# Side-chain changes in a minibinder against an ascorbate-specific EIIA protein

The target was the ascorbate-specific PTS system EIIA component from Bacilli.

Target sequence: MINMLPEDQITVVEKVKDWREAVDLASQPLLKKNLITNVYVENMKQSVLDNGPYMVLTDYFALMHAKAGEGVNEQSMSLLVTKEEVSMEGKPVKIFLVLAAEDSEKHLESLQQIMAIFMDDDNYQTIINGDLEKIKQLFNKGE

Starting minibinder sequence: SMLRKITLYIITRTLSSPPEELEAILEELRRLMKEHLEGEPGYEEMLQDVESKARLFQKPFHQ

Predicted starting complex, target first:
Amino acid sequence: MINMLPEDQITVVEKVKDWREAVDLASQPLLKKNLITNVYVENMKQSVLDNGPYMVLTDYFALMHAKAGEGVNEQSMSLLVTKEEVSMEGKPVKIFLVLAAEDSEKHLESLQQIMAIFMDDDNYQTIINGDLEKIKQLFNKGE
Amino acid sequence: SMLRKITLYIITRTLSSPPEELEAILEELRRLMKEHLEGEPGYEEMLQDVESKARLFQKPFHQ
């Protein structure tokens, strides 16, 4: 169920140079596993330039995505949290959740479960604080 | 916050639904916003912001 966001696809860093570096870092676990290609990474960045920072959904949270199927080998997610905030075209961000979809019509059941974690106020604060081990526990509950 | 919960819920629905469902999802957004946030400072701006994000999430997804 929450296996779209395994522990090796959750990253915490102190800071990044800019939001483009954040997207690069968030994408690395997916690139390493060949779940996405650099085409998708560049498409996500281009979407910000073309459309503005609409993917910043709430204070400090960006849901990074691009057109389904282009540069996506397998449906996947990756989470990057920066302890110091980053400006994304004028919006402060600390949480970069990458979503890669093979097909816009494919079932995204795990997305609902993952987003529900961000809806809980206590969980959200835990993630914002950047405690990697606690964050891993949030997404890998169940013994 | 309630705005975060509504926003994340609506965006999740948008990404998980075919494009023809968008107007129904936006109607649900308006109902939820009225039920939970009516009267807050900046209510209309918050509603318009979430609505525009939902449309932009749907649009690039199909481009």

All structures and binding effects described here were computed, and none was measured.

## Helix 3 and the edges of the interface

The first mutant changed the binder's leucine 56 to lysine and phenylalanine 57 to tyrosine, and predicted binding was about the same. Both helix 3 positions kept their contacts around the target's Tyr54, while Lys56 and Tyr57 added hydrogen bonds to the target backbone at Asn51 and Leu63, respectively. Such bonds may only repay the cost of taking polar groups out of water. The starting design remained the baseline.

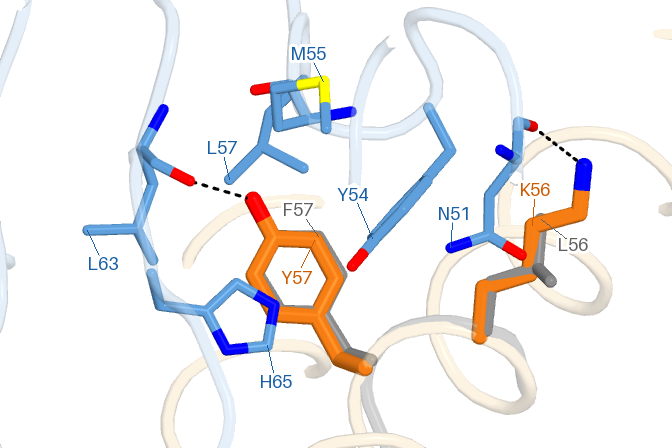
Leucine 56 to lysine and phenylalanine 57 to tyrosine, with old side chains gray, new ones orange and target residues, including Asn51, Tyr54 and Leu63, blue. Throughout, dashed lines are the polar contacts of just the one model drawn; the text follows the consensus of the predictions, so the two can differ.

Changing tyrosine 9 to phenylalanine and histidine 62 to threonine also left predicted binding unchanged. Either ring at position 9, on helix 1, only grazed the target's Met119, and Thr62 on helix 3 gave up a faint contact with the target's Ser104. Both positions seemed too peripheral to matter much, and neither change was kept.

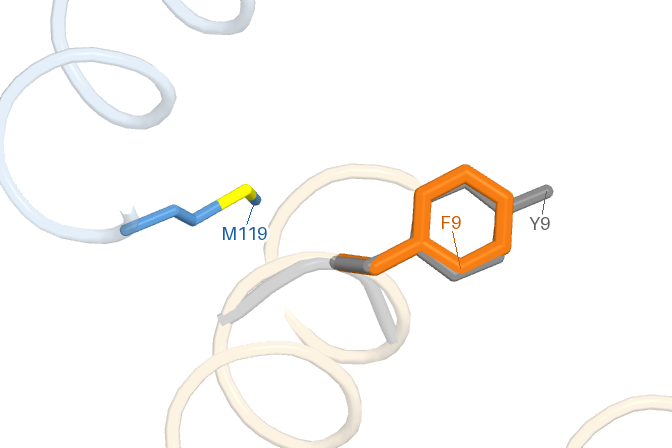
Tyrosine 9 to phenylalanine, beside the target's Met119.

The calculation was indifferent to lysine 5 to arginine with leucine 56 to glutamine, so the baseline stood. Position 5 still rested against the target's Met119, and position 56 against its Tyr54. The carbon stems of long polar side chains could apparently supply these contacts.

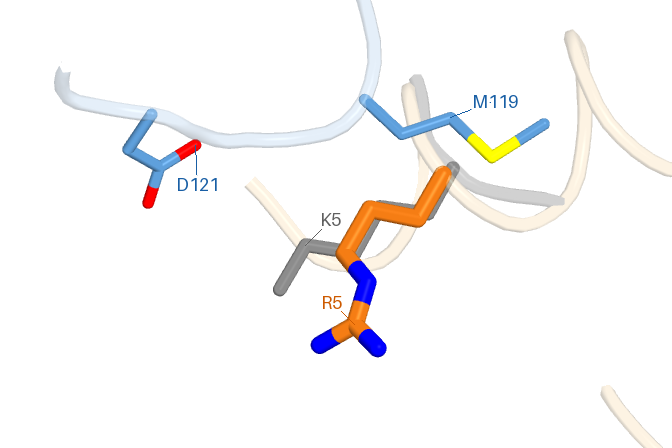
Lysine 5 to arginine, near the target's Met119 and Asp121.

With proline 60 to valine and glutamine 63 to tyrosine, predicted binding improved. Pro60 had only brushed the target, whereas Val60 settled against its Tyr54, His65 and Ala66. The binder's neighboring Phe61 gained a backbone-to-backbone hydrogen bond with the target's Ala68 and contact with its Leu108. Terminal residue 63 kept its backbone hydrogen bond to the target's Lys67. Removing the rigid proline may have let the end of helix 3 seat more closely, although the changes were not tested separately. This mutant became the baseline.

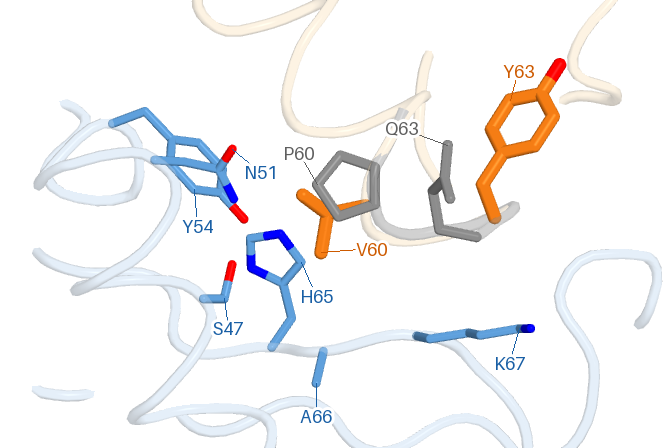
Proline 60 to valine and glutamine 63 to tyrosine, with the target's Tyr54, His65, Ala66 and Lys67.

## The face of helix 1 and the end of helix 3

Threonine 7 to leucine with threonine 12 to methionine was predicted to bind worse and was dropped. Leu7 still met the target's Leu57, and Met12 extended its reach to the target's Met115. However, the binder's Leu8 and Ile11 both lost contact with Leu57, suggesting that the added bulk shifted helix 1.

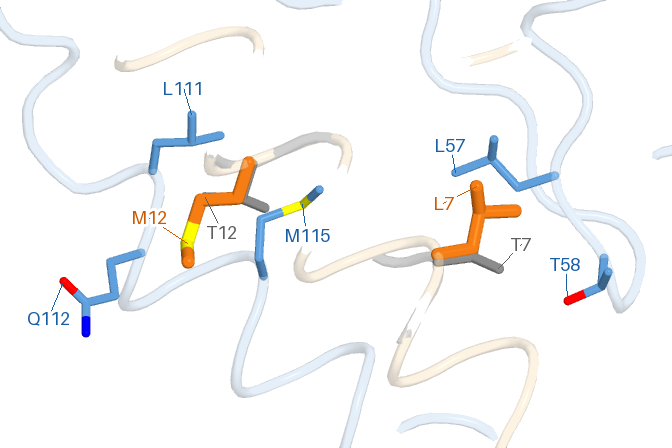
Threonine 7 to leucine and threonine 12 to methionine, with the target's Leu57, Leu111, Gln112 and Met115.

Leucine 8 to valine and valine 60 to asparagine together were computed to be neutral. Leu8 had lain among the target's Leu57, Phe61, Met115, Phe118 and Met119, and the shorter valine no longer reached Leu57 or Phe118 in this hydrophobic pocket. Asn60 formed hydrogen bonds with the target's Tyr54 and, backbone to backbone, its Lys67. Gains and losses may have canceled, and the baseline stayed.

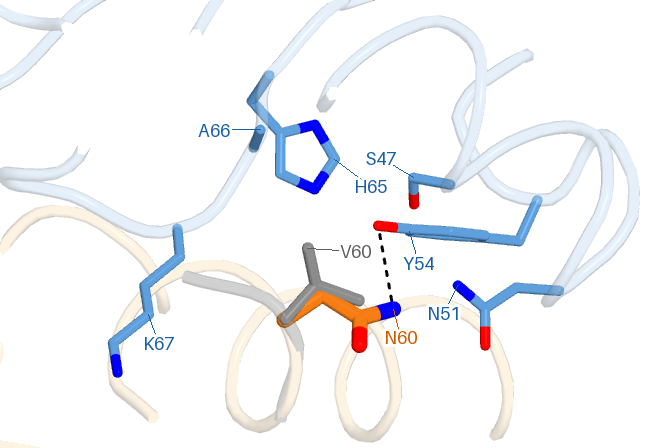
Valine 60 to asparagine, among the target's Tyr54, His65, Ala66 and Lys67.

Predicted binding held steady after arginine 4 to valine and tyrosine 9 to lysine, which were not retained. Arg4 had made a salt bridge with the target's Asp121 and hydrogen bonds to its backbone at Phe118 and Met119. Val4 kept only a contact with the target's Thr58, while Lys9 remained marginal. Arginine's polar network was perhaps worth less than it looked, as is common where water competes.

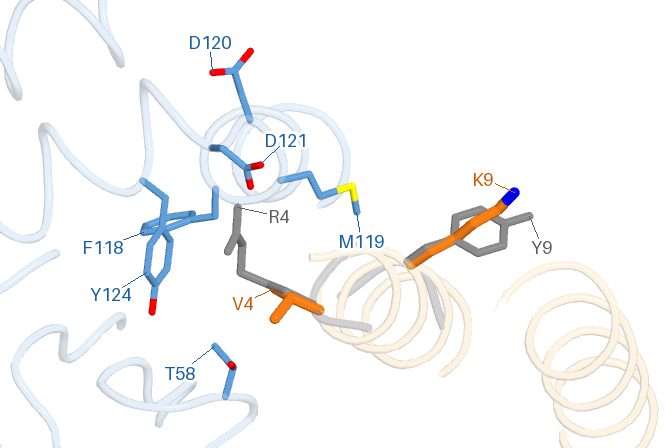
Arginine 4 to valine and tyrosine 9 to lysine, with the target's Thr58, Phe118, Met119 and Asp121.

The mutant carrying leucine 8 to glutamate and isoleucine 11 to lysine was strongly disfavored by the calculation and discarded. It could not be placed reliably on the target, so its contacts were unknown. Both original residues had touched the target's Leu57, and putting charges on this hydrophobic face of helix 1 was the likely cost.

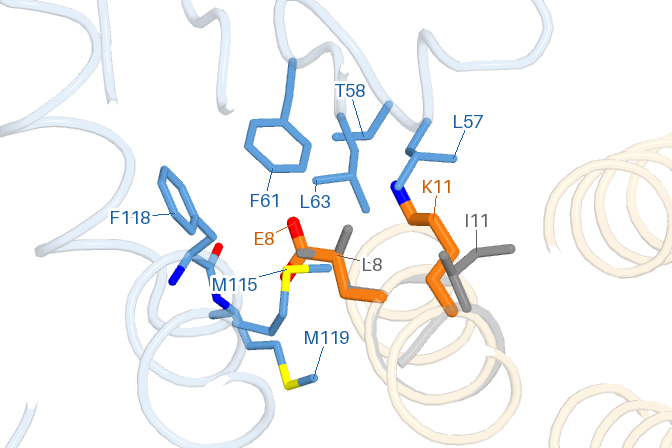
Leucine 8 to glutamate and isoleucine 11 to lysine, laid onto the baseline's pose near the target's Leu57, Phe61 and Phe118.

## Hydrophobic contacts of helices 1 and 3

Changing leucine 15 to threonine and leucine 56 to tyrosine greatly reduced predicted binding, and the baseline was kept. Thr15 lost most of leucine's contact with the target's Leu111. Tyr56 gained a hydrogen bond to the target's Ser47 and contacts with its Met55 and His65, but the binder's Phe57 and Val60 parted from the target's Tyr54, and the backbone bond to its Ala68 disappeared. Either lost hydrophobic contact at 15 or crowding at 56 could have been responsible.

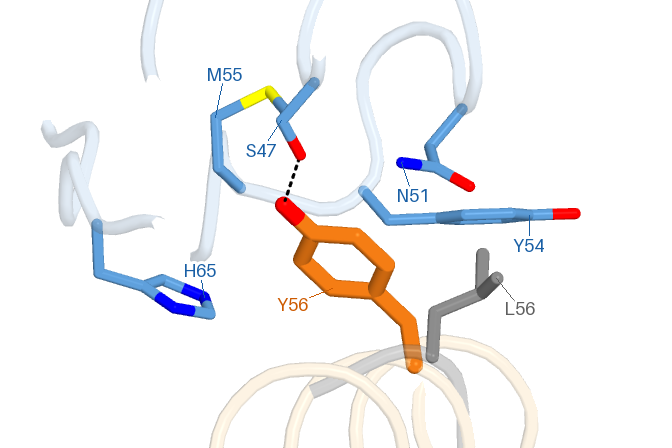
Leucine 56 to tyrosine, with the target's Ser47, Asn51, Tyr54, Met55 and His65.

Leucine 8 to tyrosine with phenylalanine 61 to tryptophan was predicted to bind about as well as the baseline, which it did not replace. Tyr8 preserved leucine's pocket contacts and added a hydrogen bond to the target backbone at Thr58. Trp61 added contacts with the target's His65 and Leu99. Both sites seemed to accept a larger aromatic side chain without rewarding it.

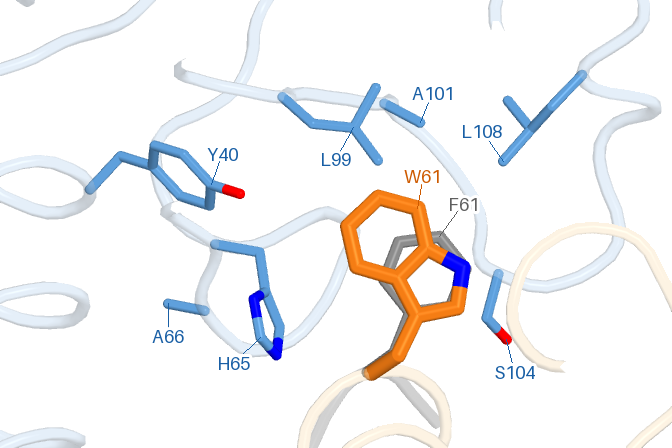
Phenylalanine 61 to tryptophan, among the target's His65, Leu99, Ala101, Ser104 and Leu108.

Lysine 5 to methionine and leucine 15 to isoleucine made no appreciable difference to predicted binding and were set aside. Met5 stayed against the target's Met119, while Ile15 held the target's Leu111 and also reached its Leu99. Unlike threonine, isoleucine preserved the size and hydrophobicity that probably suited this patch.

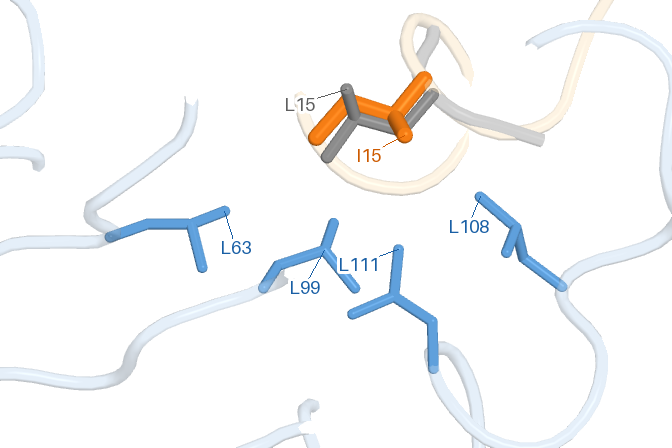
Leucine 15 to isoleucine, with the target's Leu63, Leu99, Leu108 and Leu111.

After leucine 8 to lysine and lysine 53 to glutamate, the modelled interface deteriorated sharply. Lys8 still lay in the hydrophobic pocket, where its charge was presumably costly to bury. On helix 3, Glu53 could not donate the hydrogen bond that lysine had made to the target backbone at Val56. Either change may have contributed, and both were dropped.

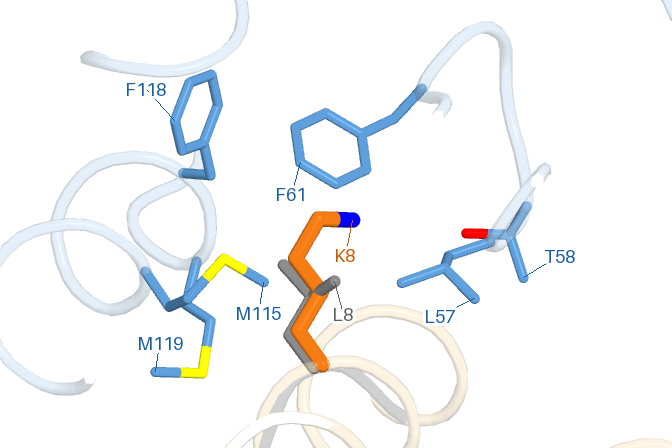
Leucine 8 to lysine, among the target's Phe61, Met115, Phe118 and Met119.

Pairing threonine 7 to valine with valine 60 to asparagine left predicted binding unchanged and the baseline in place. Val7, similar in shape to threonine, kept the contact with the target's Leu57. Asn60 again bonded to the target's Tyr54 and Lys67, suggesting that polar contacts could stand in for valine's packing.

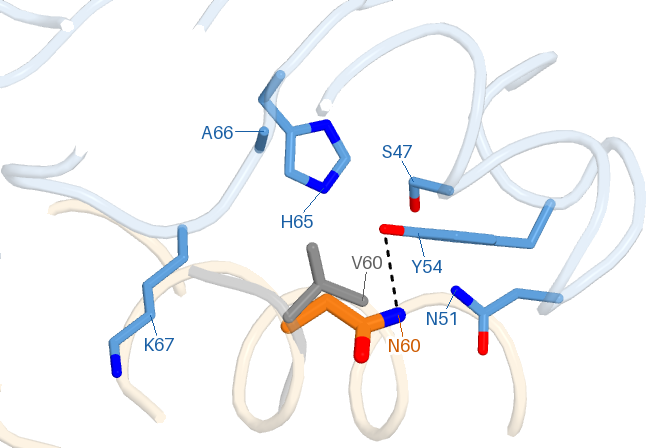
Valine 60 to asparagine, near the target's Asn51, Tyr54 and Lys67.

## The chain ends and the polar rim

Lysine 5 to alanine with tyrosine 63 to glutamine was favored by the calculation. Ala5 still touched the target's Met119, and the restored Gln63 lay against the target's Lys67 instead of hydrogen bonding to it. The binder also lost hydrogen bonds from Arg4 to the target's Met119 and from His62 to its Ser104, so the contacts did not explain the gain. Alanine's preference for helices may have helped. Both changes entered the baseline.

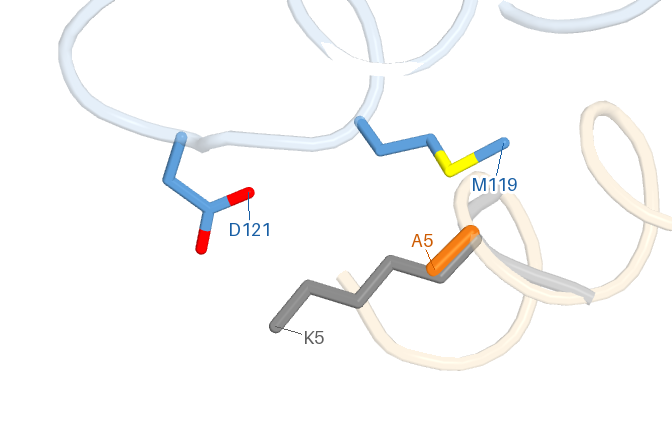
Lysine 5 to alanine, beside the target's Met119 and Asp121.

Serine 1 to arginine with proline 19 to arginine was computed to be unfavorable and was not kept. Arg19 on helix 2 formed a salt bridge with the target's Glu105, but residue 1 lost its backbone hydrogen bond to the target's Asp121. The new charge pair may have been too little to offset a looser N-terminus or the loss of proline's rigidity.

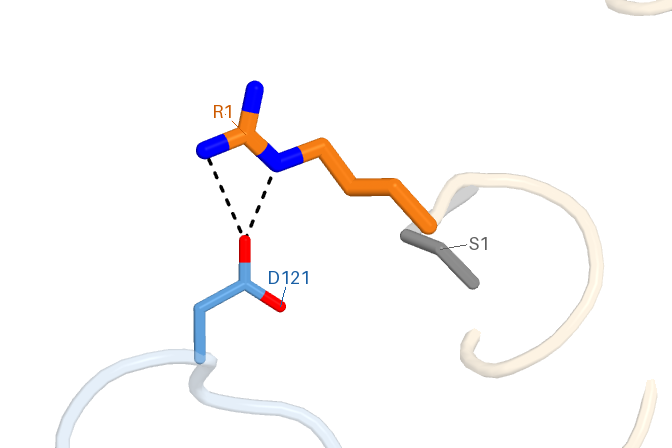
Serine 1 to arginine, next to the target's Asp121.

With arginine 4 to serine and threonine 12 to isoleucine, predicted binding was reduced, and the baseline stood. Ser4 made only a hydrogen bond to the target's Thr58, and Ile12 traded the target's Leu111 for its Met115. Since valine had been tolerated at position 4, losing arginine seemed an incomplete explanation. Helix 1 may have shifted, because Ser1 lost its bond to the target's Asp121 and Leu8 left the target's Phe118.

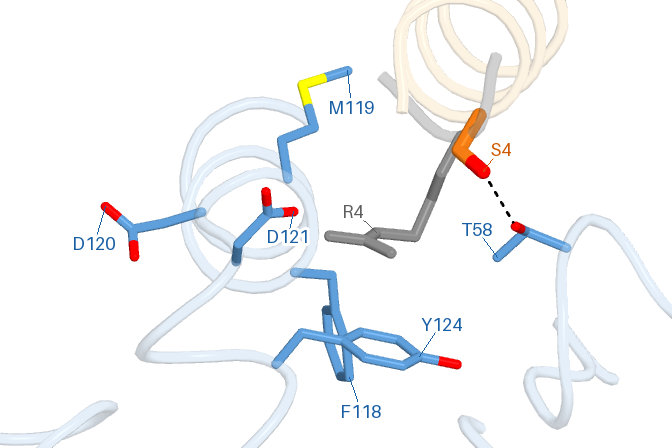
Arginine 4 to serine, with the target's Thr58, Phe118, Asp121 and Tyr124.

The mutant with proline 19 to aspartate and lysine 53 to arginine was predicted to bind worse and was discarded. Asp19 found no lasting partner, and proline had only skimmed the target's Glu105. Arg53 bonded to the target backbone at Tyr54 and Val56 but approached its positively charged Lys91. Repulsion there was a plausible cause, as was replacing the proline.

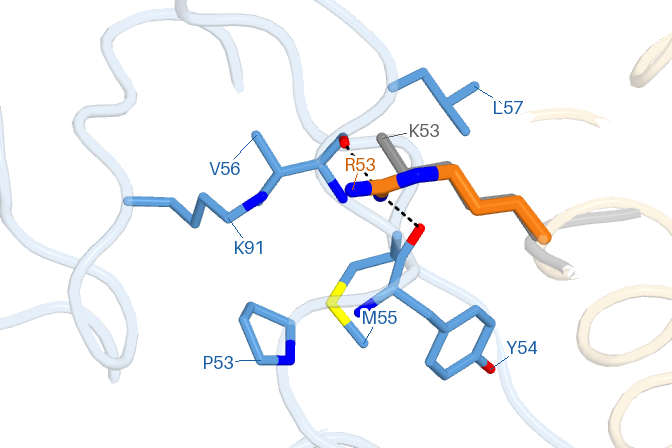
Lysine 53 to arginine, near the target's Tyr54, Val56 and Lys91.

## The pocket around position 8

Changing leucine 8 to arginine and tyrosine 9 to arginine was computed to be highly unfavorable, and neither change was kept. Arg8 reached the target's Tyr124 and bonded to its backbone at Phe118, while the binder's Arg4 lost its own bond there. Arg9 made no stable contact. A hydrogen bond probably could not pay for placing a charge among nonpolar side chains.

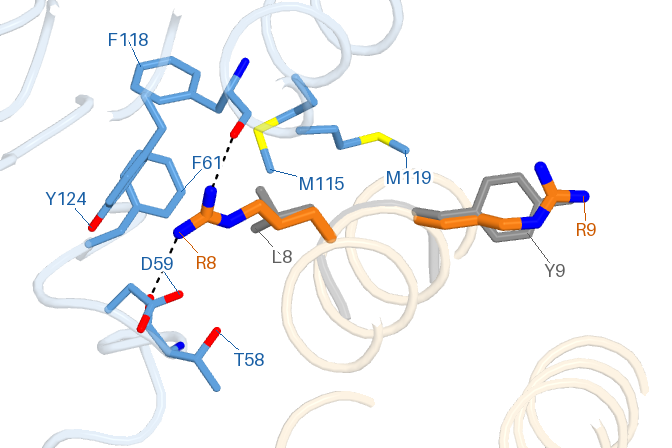
Leucine 8 to arginine and tyrosine 9 to arginine, with the target's Phe61, Phe118, Met119 and Tyr124.

Arginine 4 to lysine with leucine 8 to tryptophan made the modelled interface deteriorate, so the baseline remained. Lys4 lacked the salt bridge to the target's Asp121, and Trp8 exchanged the target's Leu57 for its Thr58 and Tyr124. The binder's Thr7 also left Leu57, and its Ser1 and Lys53 lost their hydrogen bonds to the target. Tryptophan may have been too large for a pocket that had accepted tyrosine.

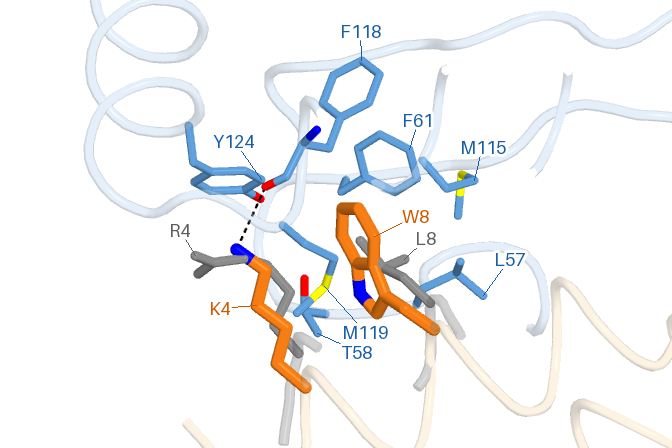
Arginine 4 to lysine and leucine 8 to tryptophan, with the target's Leu57, Thr58, Phe118 and Tyr124.

## The whole interface

The best design differed from the start by lysine 5 to alanine and proline 60 to valine, position 63 having returned to glutamine. It was predicted to bind far better than the starting design, and its interface was modelled with confidence.

Final sequence: SMLRAITLYIITRTLSSPPEELEAILEELRRLMKEHLEGEPGYEEMLQDVESKARLFQKVFHQ

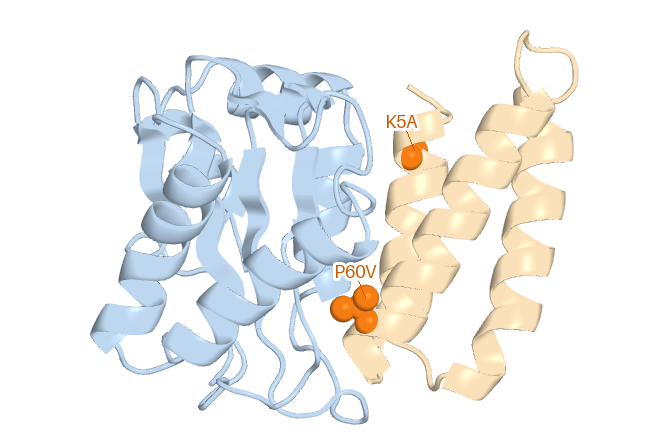
The final complex, with the target pale blue, the binder pale orange and the changed side chains, Ala5 and Val60, as orange spheres.

The predictions favored a binder resting on two largely hydrophobic surfaces, though paired changes made each position's preference an inference. On helix 1, Leu8 filled the pocket formed by the target's Leu57, Phe61, Met115, Phe118 and Met119, where valine and tyrosine were also tolerated. It was supported by alanine at 5, threonine or valine at 7, isoleucine at 11, threonine at 12 and leucine or isoleucine at 15. On helix 3, the favored designs had aromatic rings at 57 and 61, facing the target's surface from Tyr54 to Leu108, with lysine at 53 and valine or asparagine in place of proline at 60.

Above all, the predictions argued against a charge at position 8. They also disfavored mutants with tryptophan at 8, extra bulk at 7 and 12, threonine at 15 alongside tyrosine at 56, or replacements for Ser1, Pro19 or Lys53. Added side-chain hydrogen bonds and salt bridges brought no evident gain, and the calculation preferred side chains that fitted without dislodging their neighbors.